# Editing a nanobody against a Brassicaceae MIP1 leucine-zipper protein

Let us begin with an arginine on one of the target's helices, where two loops of a nanobody met. The target was a ternary complex factor MIP1 leucine-zipper domain-containing protein from Brassicaceae, possibly just one domain of it. Every structure and outcome here was computed, and none came from an experiment.

The target sequence: MDLDMIAANLETIEDRLQELEEEKRDSEHALGRLLQHPPALYPELVGQQMQELRNRIRRLEQRISGLLRAKEALIVSGASRVALAFNRDPPGN

The starting nanobody: QVQLVESGGGLVQPGGSLRLSCAASGFTFSLYTMAWFRQAPGKEREGVSWLRISDGTTTYVDSVKDRFTISRHNANNTVYLQMNMLKPEDTAIYYCAAVDQRLDIGLPDVVDYWGQGTQVTVSS

Predicted complex (target, then binder):
Amino acid sequence: MDLDMIAANLETIEDRLQELEEEKRDSEHALGRLLQHPPALYPELVGQQMQELRNRIRRLEQRISGLLRAKEALIVSGASRVALAFNRDPPGN
Amino acid sequence: QVQLVESGGGLVQPGGSLRLSCAASGFTFSLYTMAWFRQAPGKEREGVSWLRISDGTTTYVDSVKDRFTISRHNANNTVYLQMNMLKPEDTAIYYCAAVDQRLDIGLPDVVDYWGQGTQVTVSS
Repeated sequence: MDLDMIAANLETIEDRLQELEEEKRDSEHALGRLLQHPPALYPELVGQQMQELRNRIRRLEQRISGLLRAKEALIVSGASRVALAFNRDPPGN
Repeated sequence: QVQLVESGGGLVQPGGSLRLSCAASGFTFSLYTMAWFRQAPGKEREGVSWLRISDGTTTYVDSVKDRFTISRHNANNTVYLQMNMLKPEDTAIYYCAAVDQRLDIGLPDVVDYWGQGTQVTVSS
């Protein structure tokens, strides 16, 4: 993977991270509203909704953590390629 | 709710064939690259093949080129992996994966959704 592809992938990862963080904040807000103002009716359904939100937040955290690891790996790969470029033979002409 | 459900795994003799299926639901299929990954015992999960849904572009790792074919159903969100000329080293759990089509770089860490996996065993 060349440096231009690494840079494009880093930009896409950052965009995706922003999207997932926004989804996580939305889910946290919804869960917070249920904890502060629980509906009076159907407490088992409310409990299921809260558990679904907790599960969604957990999955979003896992996806975010994966993207952060991928970002770091690409940064390291890019640094290695720059170091190798200083040692390249000159073009034939 | 996102679901990826693999099927079609099993036990097969060397030289045999299997066809894996992955039924996908709960996300906008056209924004994704669908992929197959595999994990052999004691090894890290590795990419095998990718199909970008938007334009049909396919990619394979060298070890499976000319033996495996990734494809999709014309009318639904099902992706297939036809595996021919199977070898013992193809033994693994095979996972269906959905990855943002802009991030088709082969790393498991960029995958958004995983299936639960289907076992493929190639043994005499």

Numbering ran sequentially along each chain, not by an antibody scheme. Our arginine, target Arg16, shared the site with Arg63, Arg69 and a loop around Phe86. The binder made most of its initial contacts through its third binding loop, CDR3. Each variant was built on and compared with the best design so far, the reference.

## Tyrosine 32 to arginine, aspartate 109 to tyrosine

In the binder's CDR1, Tyr32 hydrogen-bonded to target Arg16, while Asp109 in CDR3 lay against target Gly66 and formed a salt bridge with Arg69. Predicted binding was far weaker after these edits, and no reliable pose emerged. Adding a positive charge and removing a negative one probably suited these arginines poorly.

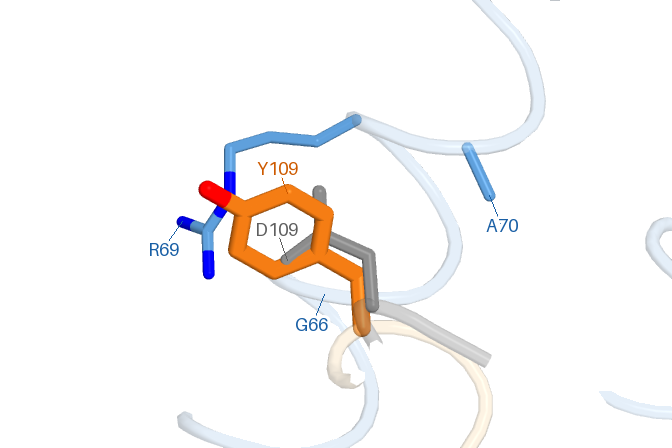
Aspartate 109 to tyrosine near target Gly66 and Arg69, with the old side chain gray, the new one orange and target residues blue. Each close-up shows one of several predicted models, with close polar atoms joined by dashes; the text follows the consensus of the predictions, so the two can differ.

## Aspartate 112 to glutamine

Asp112 in CDR3 formed salt bridges with target Arg16 and Arg63. The calculation strongly disfavored glutamine. The complex could not be placed with confidence, suggesting that a neutral amide was no substitute for a carboxylate between arginines.

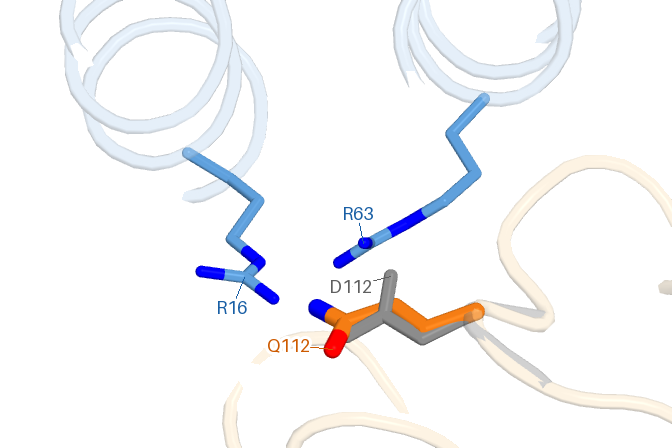
Aspartate 112 to glutamine, overlaid on the earlier pose, with target Arg16 and Arg63.

## Threonine 59 to glutamate

Thr59 in CDR2 had no consistent contact with the target. The variant ranked higher and became the reference. Glu59 made no consistent contact either, but the pose shifted: binder Asp104 gained a backbone hydrogen bond to target Asn9, and binder Leu103 left target Ile13. No direct contact explained the benefit.

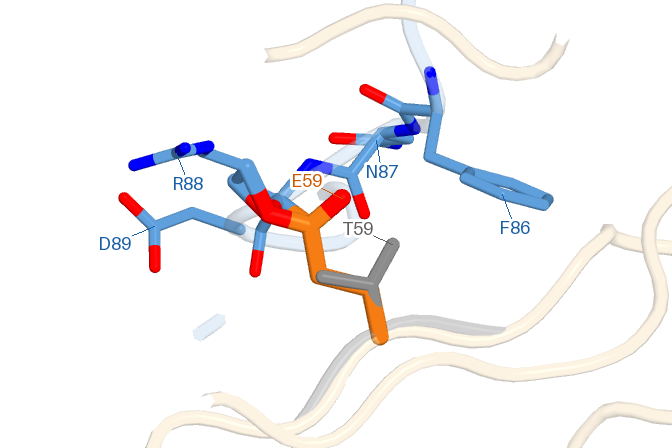
Threonine 59 to glutamate near target Phe86 and Arg88, with the old binder overlaid on the new pose.

## Isoleucine 105 to valine, aspartate 109 to glutamate

Ile105 in CDR3 rested against target Asn9 and Leu74, and binder Asp109 paired with target Arg69. Predicted affinity was lower with these edits. Valine touched target Met1 and Asn9 but not Leu74, while glutamate touched Gly66 and Ala70 without the salt bridge. Side-chain length may have mattered at either position.

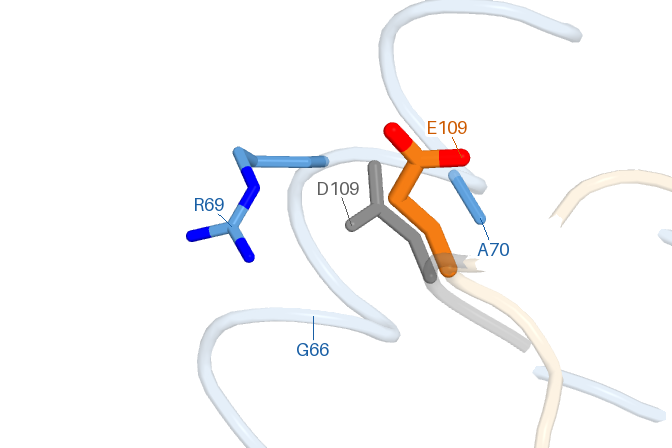
Aspartate 109 to glutamate beside target Gly66, Arg69 and Ala70.

## Isoleucine 53 to threonine, aspartate 104 to threonine

Ile53 in CDR2 had no lasting target contact, and Asp104 in CDR3 had its backbone hydrogen bond to target Asn9. The pair was predicted to stabilize the complex and was carried forward.

In a shifted pose, Thr104 kept that bond, added another to Asn9, touched target Met5 and Phe86, and bonded backbone to backbone with Leu84. Binder Trp50 and Leu107 reached target Leu84 and Val82, respectively, while Thr53 found no steady partner. Threonine's hydroxyl and methyl plausibly suited this partly polar, partly greasy spot, though neither edit was tried alone.

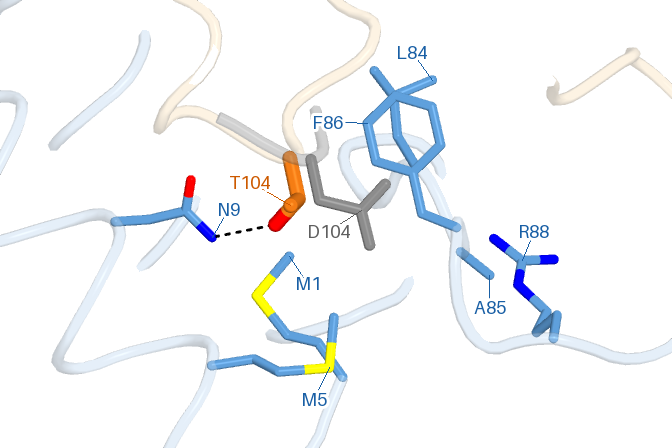
Aspartate 104 to threonine among target Met5, Asn9, Leu84 and Phe86.

## Aspartate 109 to arginine

Binder Asp109 still sat against target Gly66, paired with Arg69. With its charge reversed, the design ranked far lower. Arginine touched both residues and Ala70, but brought a positive charge close to Arg69, and binder Thr104 lost target Phe86. Repulsion in place of attraction was the likely cause.

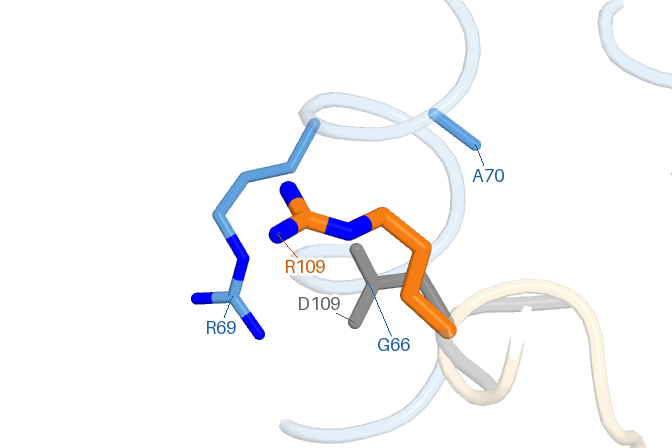
Aspartate 109 to arginine beside target Gly66, Arg69 and Ala70.

## Leucine 103 to isoleucine

Leu103 in CDR3 leaned on target Asn9 and Thr12. Its isomer was disfavored by the calculation. Isoleucine kept only Thr12, the pose moved, and other binder residues lost contacts with target Asn9, Val82 and Leu84. Branching nearer the backbone may have disturbed how the loop sat.

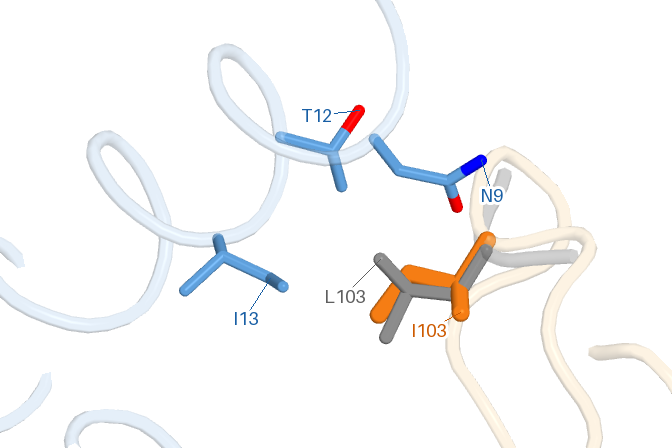
Leucine 103 to isoleucine with target Asn9, Thr12 and Ile13.

## Threonine 33 to alanine, arginine 102 to tyrosine

Thr33 in CDR1 grazed target Phe86, while Arg102 in CDR3 touched target Thr12 and formed a salt bridge with Asp15. Predicted affinity fell sharply, leaving no trustworthy pose. Losing that bridge may have contributed, but so may the alanine.

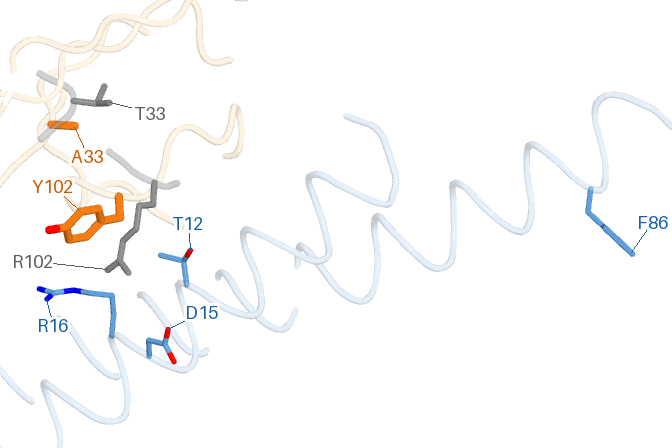
Arginine 102 to tyrosine and threonine 33 to alanine, with target Thr12, Asp15 and Phe86.

## Aspartate 112 to valine

Binder Asp112 still bridged target Arg16 and Arg63. Valine was predicted to destabilize the complex greatly. It made neither salt bridge and only brushed Arg63. Taken with glutamine, this pointed to a need for negative charge here.

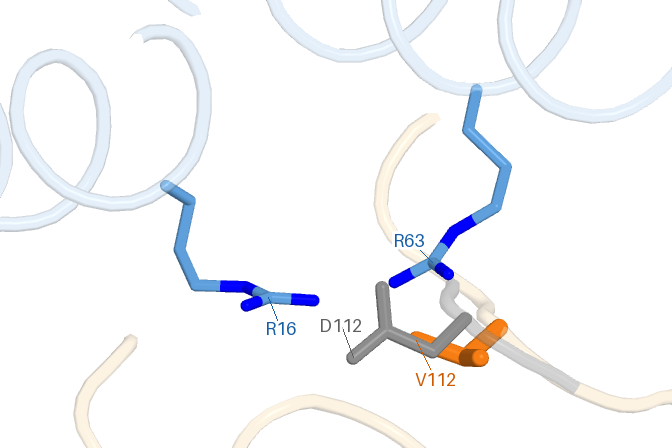
Aspartate 112 to valine with target Arg16 and Arg63.

## Isoleucine 105 to leucine, tyrosine 113 to phenylalanine

In this reference's CDR3, Ile105 touched only target Asn9, and Tyr113 scarcely reached target Arg63. Predicted binding was stronger, and both edits entered the reference. Leu105 added target Leu74, Phe113 settled against Arg63, and binder Leu107 gained target Ala70. Closer nonpolar packing probably helped, although the credit could not be divided.

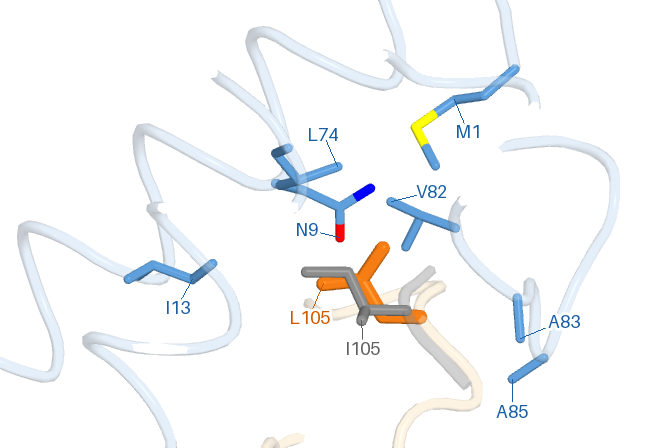
Isoleucine 105 to leucine among target Asn9, Ile13, Leu74 and Val82.

## Tyrosine 32 to tryptophan, leucine 105 to phenylalanine

Binder Tyr32 now skimmed target Arg16 and Arg63, while Leu105 contacted target Asn9 and Leu74. The variant ranked far lower. Tryptophan hardly touched Arg16, and phenylalanine added target Met1 and Ile13, but binder Arg52 and Thr57 lost target Phe86. The larger rings may have been accommodated at CDR2's expense.

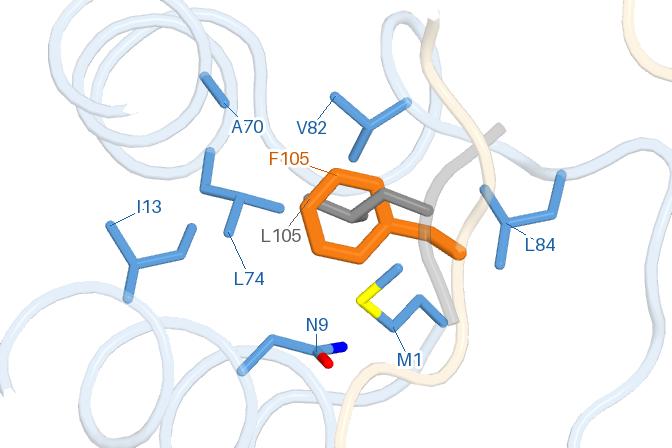
Leucine 105 to phenylalanine among target Met1, Asn9, Ile13 and Leu74.

## Arginine 102 to glycine, phenylalanine 113 to serine

Binder Arg102 lay on target Thr12, near the like charge of Arg16, and binder Phe113 lay on target Arg63. The calculation heavily disfavored the pair and gave no dependable pose. Lost packing or a floppier loop presumably outweighed any relief from repulsion.

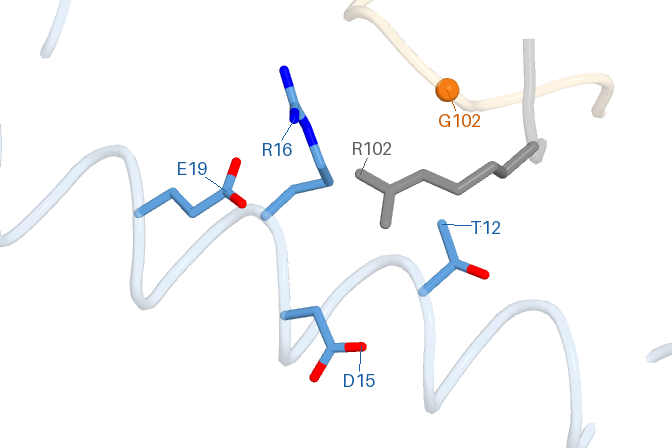
Arginine 102 to glycine near target Thr12, Asp15 and Arg16.

## Arginine 52 to lysine, leucine 105 to arginine

Arg52 in CDR2 rested on target Phe86, and binder Leu105 on target Asn9 and Leu74. Predicted binding became much weaker, with the pose too uncertain to read. A charge beside nonpolar Leu74 was a plausible cost, though lysine may also have fitted Phe86 less well.

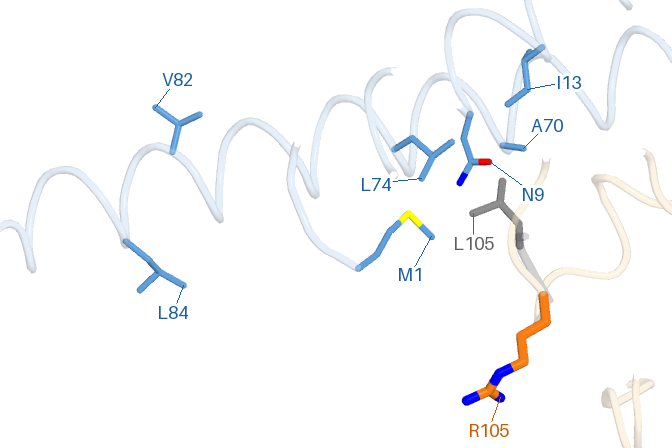
Leucine 105 to arginine among target Asn9, Ile13 and Leu74.

## Aspartate 100 to leucine

Asp100 in CDR3 pressed against target Arg16 and formed a salt bridge with it. This edit alone left predicted affinity far lower. No convincing pose remained, probably because leucine, though similar in shape, could not pair with the arginine's charge.

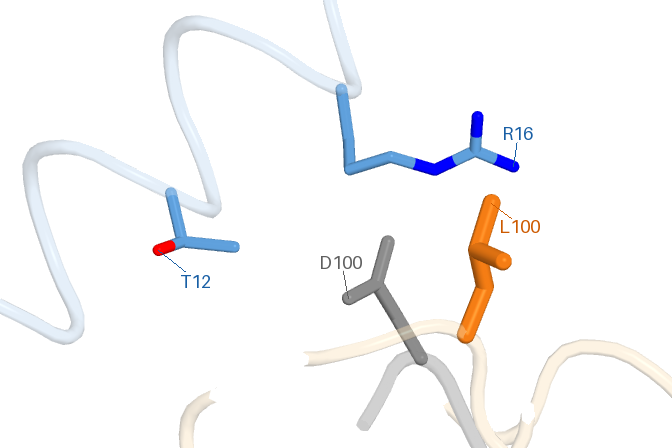
Aspartate 100 to leucine, overlaid on the earlier pose, with target Thr12 and Arg16.

## Threonine 57 to tyrosine

Thr57 in CDR2 touched target Phe86. The ranking was essentially unchanged, so the reference stayed. Tyrosine kept Phe86 and reached target Pro90 and Pro91, and binder Thr104 regained target Met5, but binder Arg52 lost Phe86. Gains and losses may have cancelled.

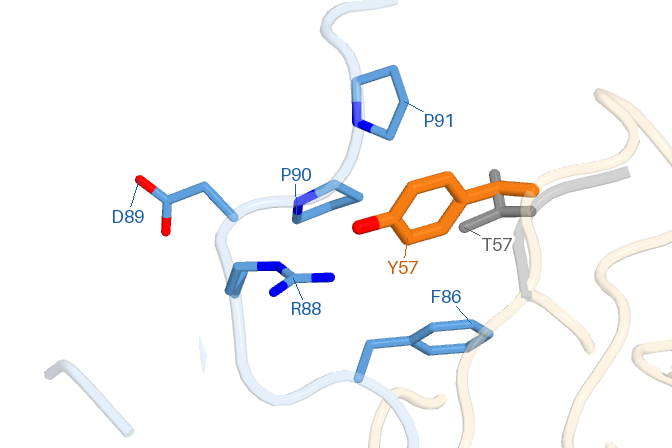
Threonine 57 to tyrosine beside target Phe86, Pro90 and Pro91.

## Leucine 103 to tyrosine, leucine 105 to methionine

Binder Leu103 contacted target Thr12, and Leu105 contacted target Asn9 and Leu74. Together the edits were predicted to destabilize the complex severely. Tyrosine added target Ile13, and methionine added Met5, Val82 and a backbone hydrogen bond to Asn9, while binder Phe113 lost target Arg63. These contacts did not readily explain so large a drop.

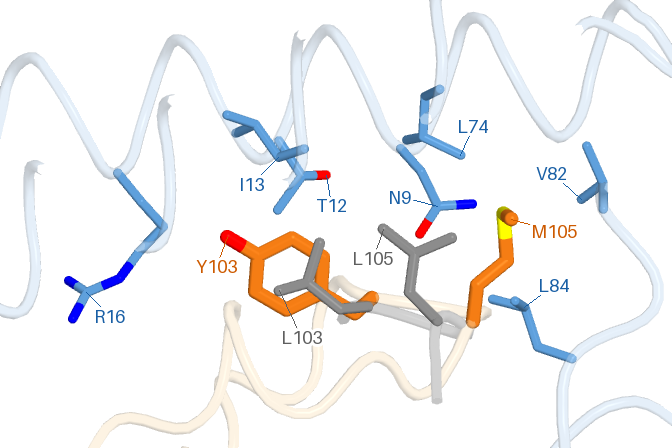
Leucine 103 to tyrosine and leucine 105 to methionine, with target Asn9, Thr12, Ile13 and Leu74.

## The resulting design and what the predictions favored

The best design ranked far higher than the start, with a moderately confident predicted interface. It carried isoleucine 53 to threonine, threonine 59 to glutamate, aspartate 104 to threonine, isoleucine 105 to leucine and tyrosine 113 to phenylalanine.

Its sequence: QVQLVESGGGLVQPGGSLRLSCAASGFTFSLYTMAWFRQAPGKEREGVSWLRTSDGTTEYVDSVKDRFTISRHNANNTVYLQMNMLKPEDTAIYYCAAVDQRLTLGLPDVVDFWGQGTQVTVSS

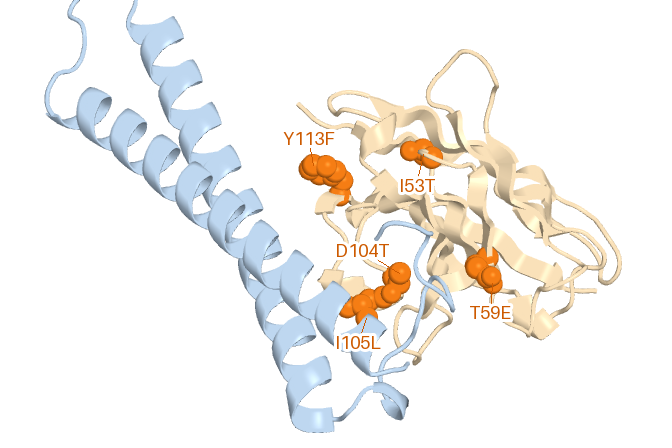
The whole final complex, with the target pale blue, the binder pale orange and side chains that differ from the start as orange spheres.

So what did this target want? The predictions most clearly favored binder aspartates facing its arginines: Asp100 at Arg16, Asp112 between Arg16 and Arg63, and Asp109 at Arg69.

They also favored moderately sized, uncharged side chains in the middle of CDR3: Leu103 against target Thr12, Thr104 hydrogen-bonding to target Asn9 and the loop backbone, and Leu105 against target Asn9 and Leu74. Around these, binder Arg102 lay on target Thr12, Phe113 lay on target Arg63, and binder Thr33, Trp50, Arg52, Thr57 and Glu59 gathered at target Phe86.

The calculations argued against removing or reversing those aspartates' charges, and against isoleucine at binder position 103. Bulk or charge at 105 and replacing Arg102 also looked unfavorable, though that evidence came only from paired edits. Touching more of the target was not enough to strengthen predicted binding.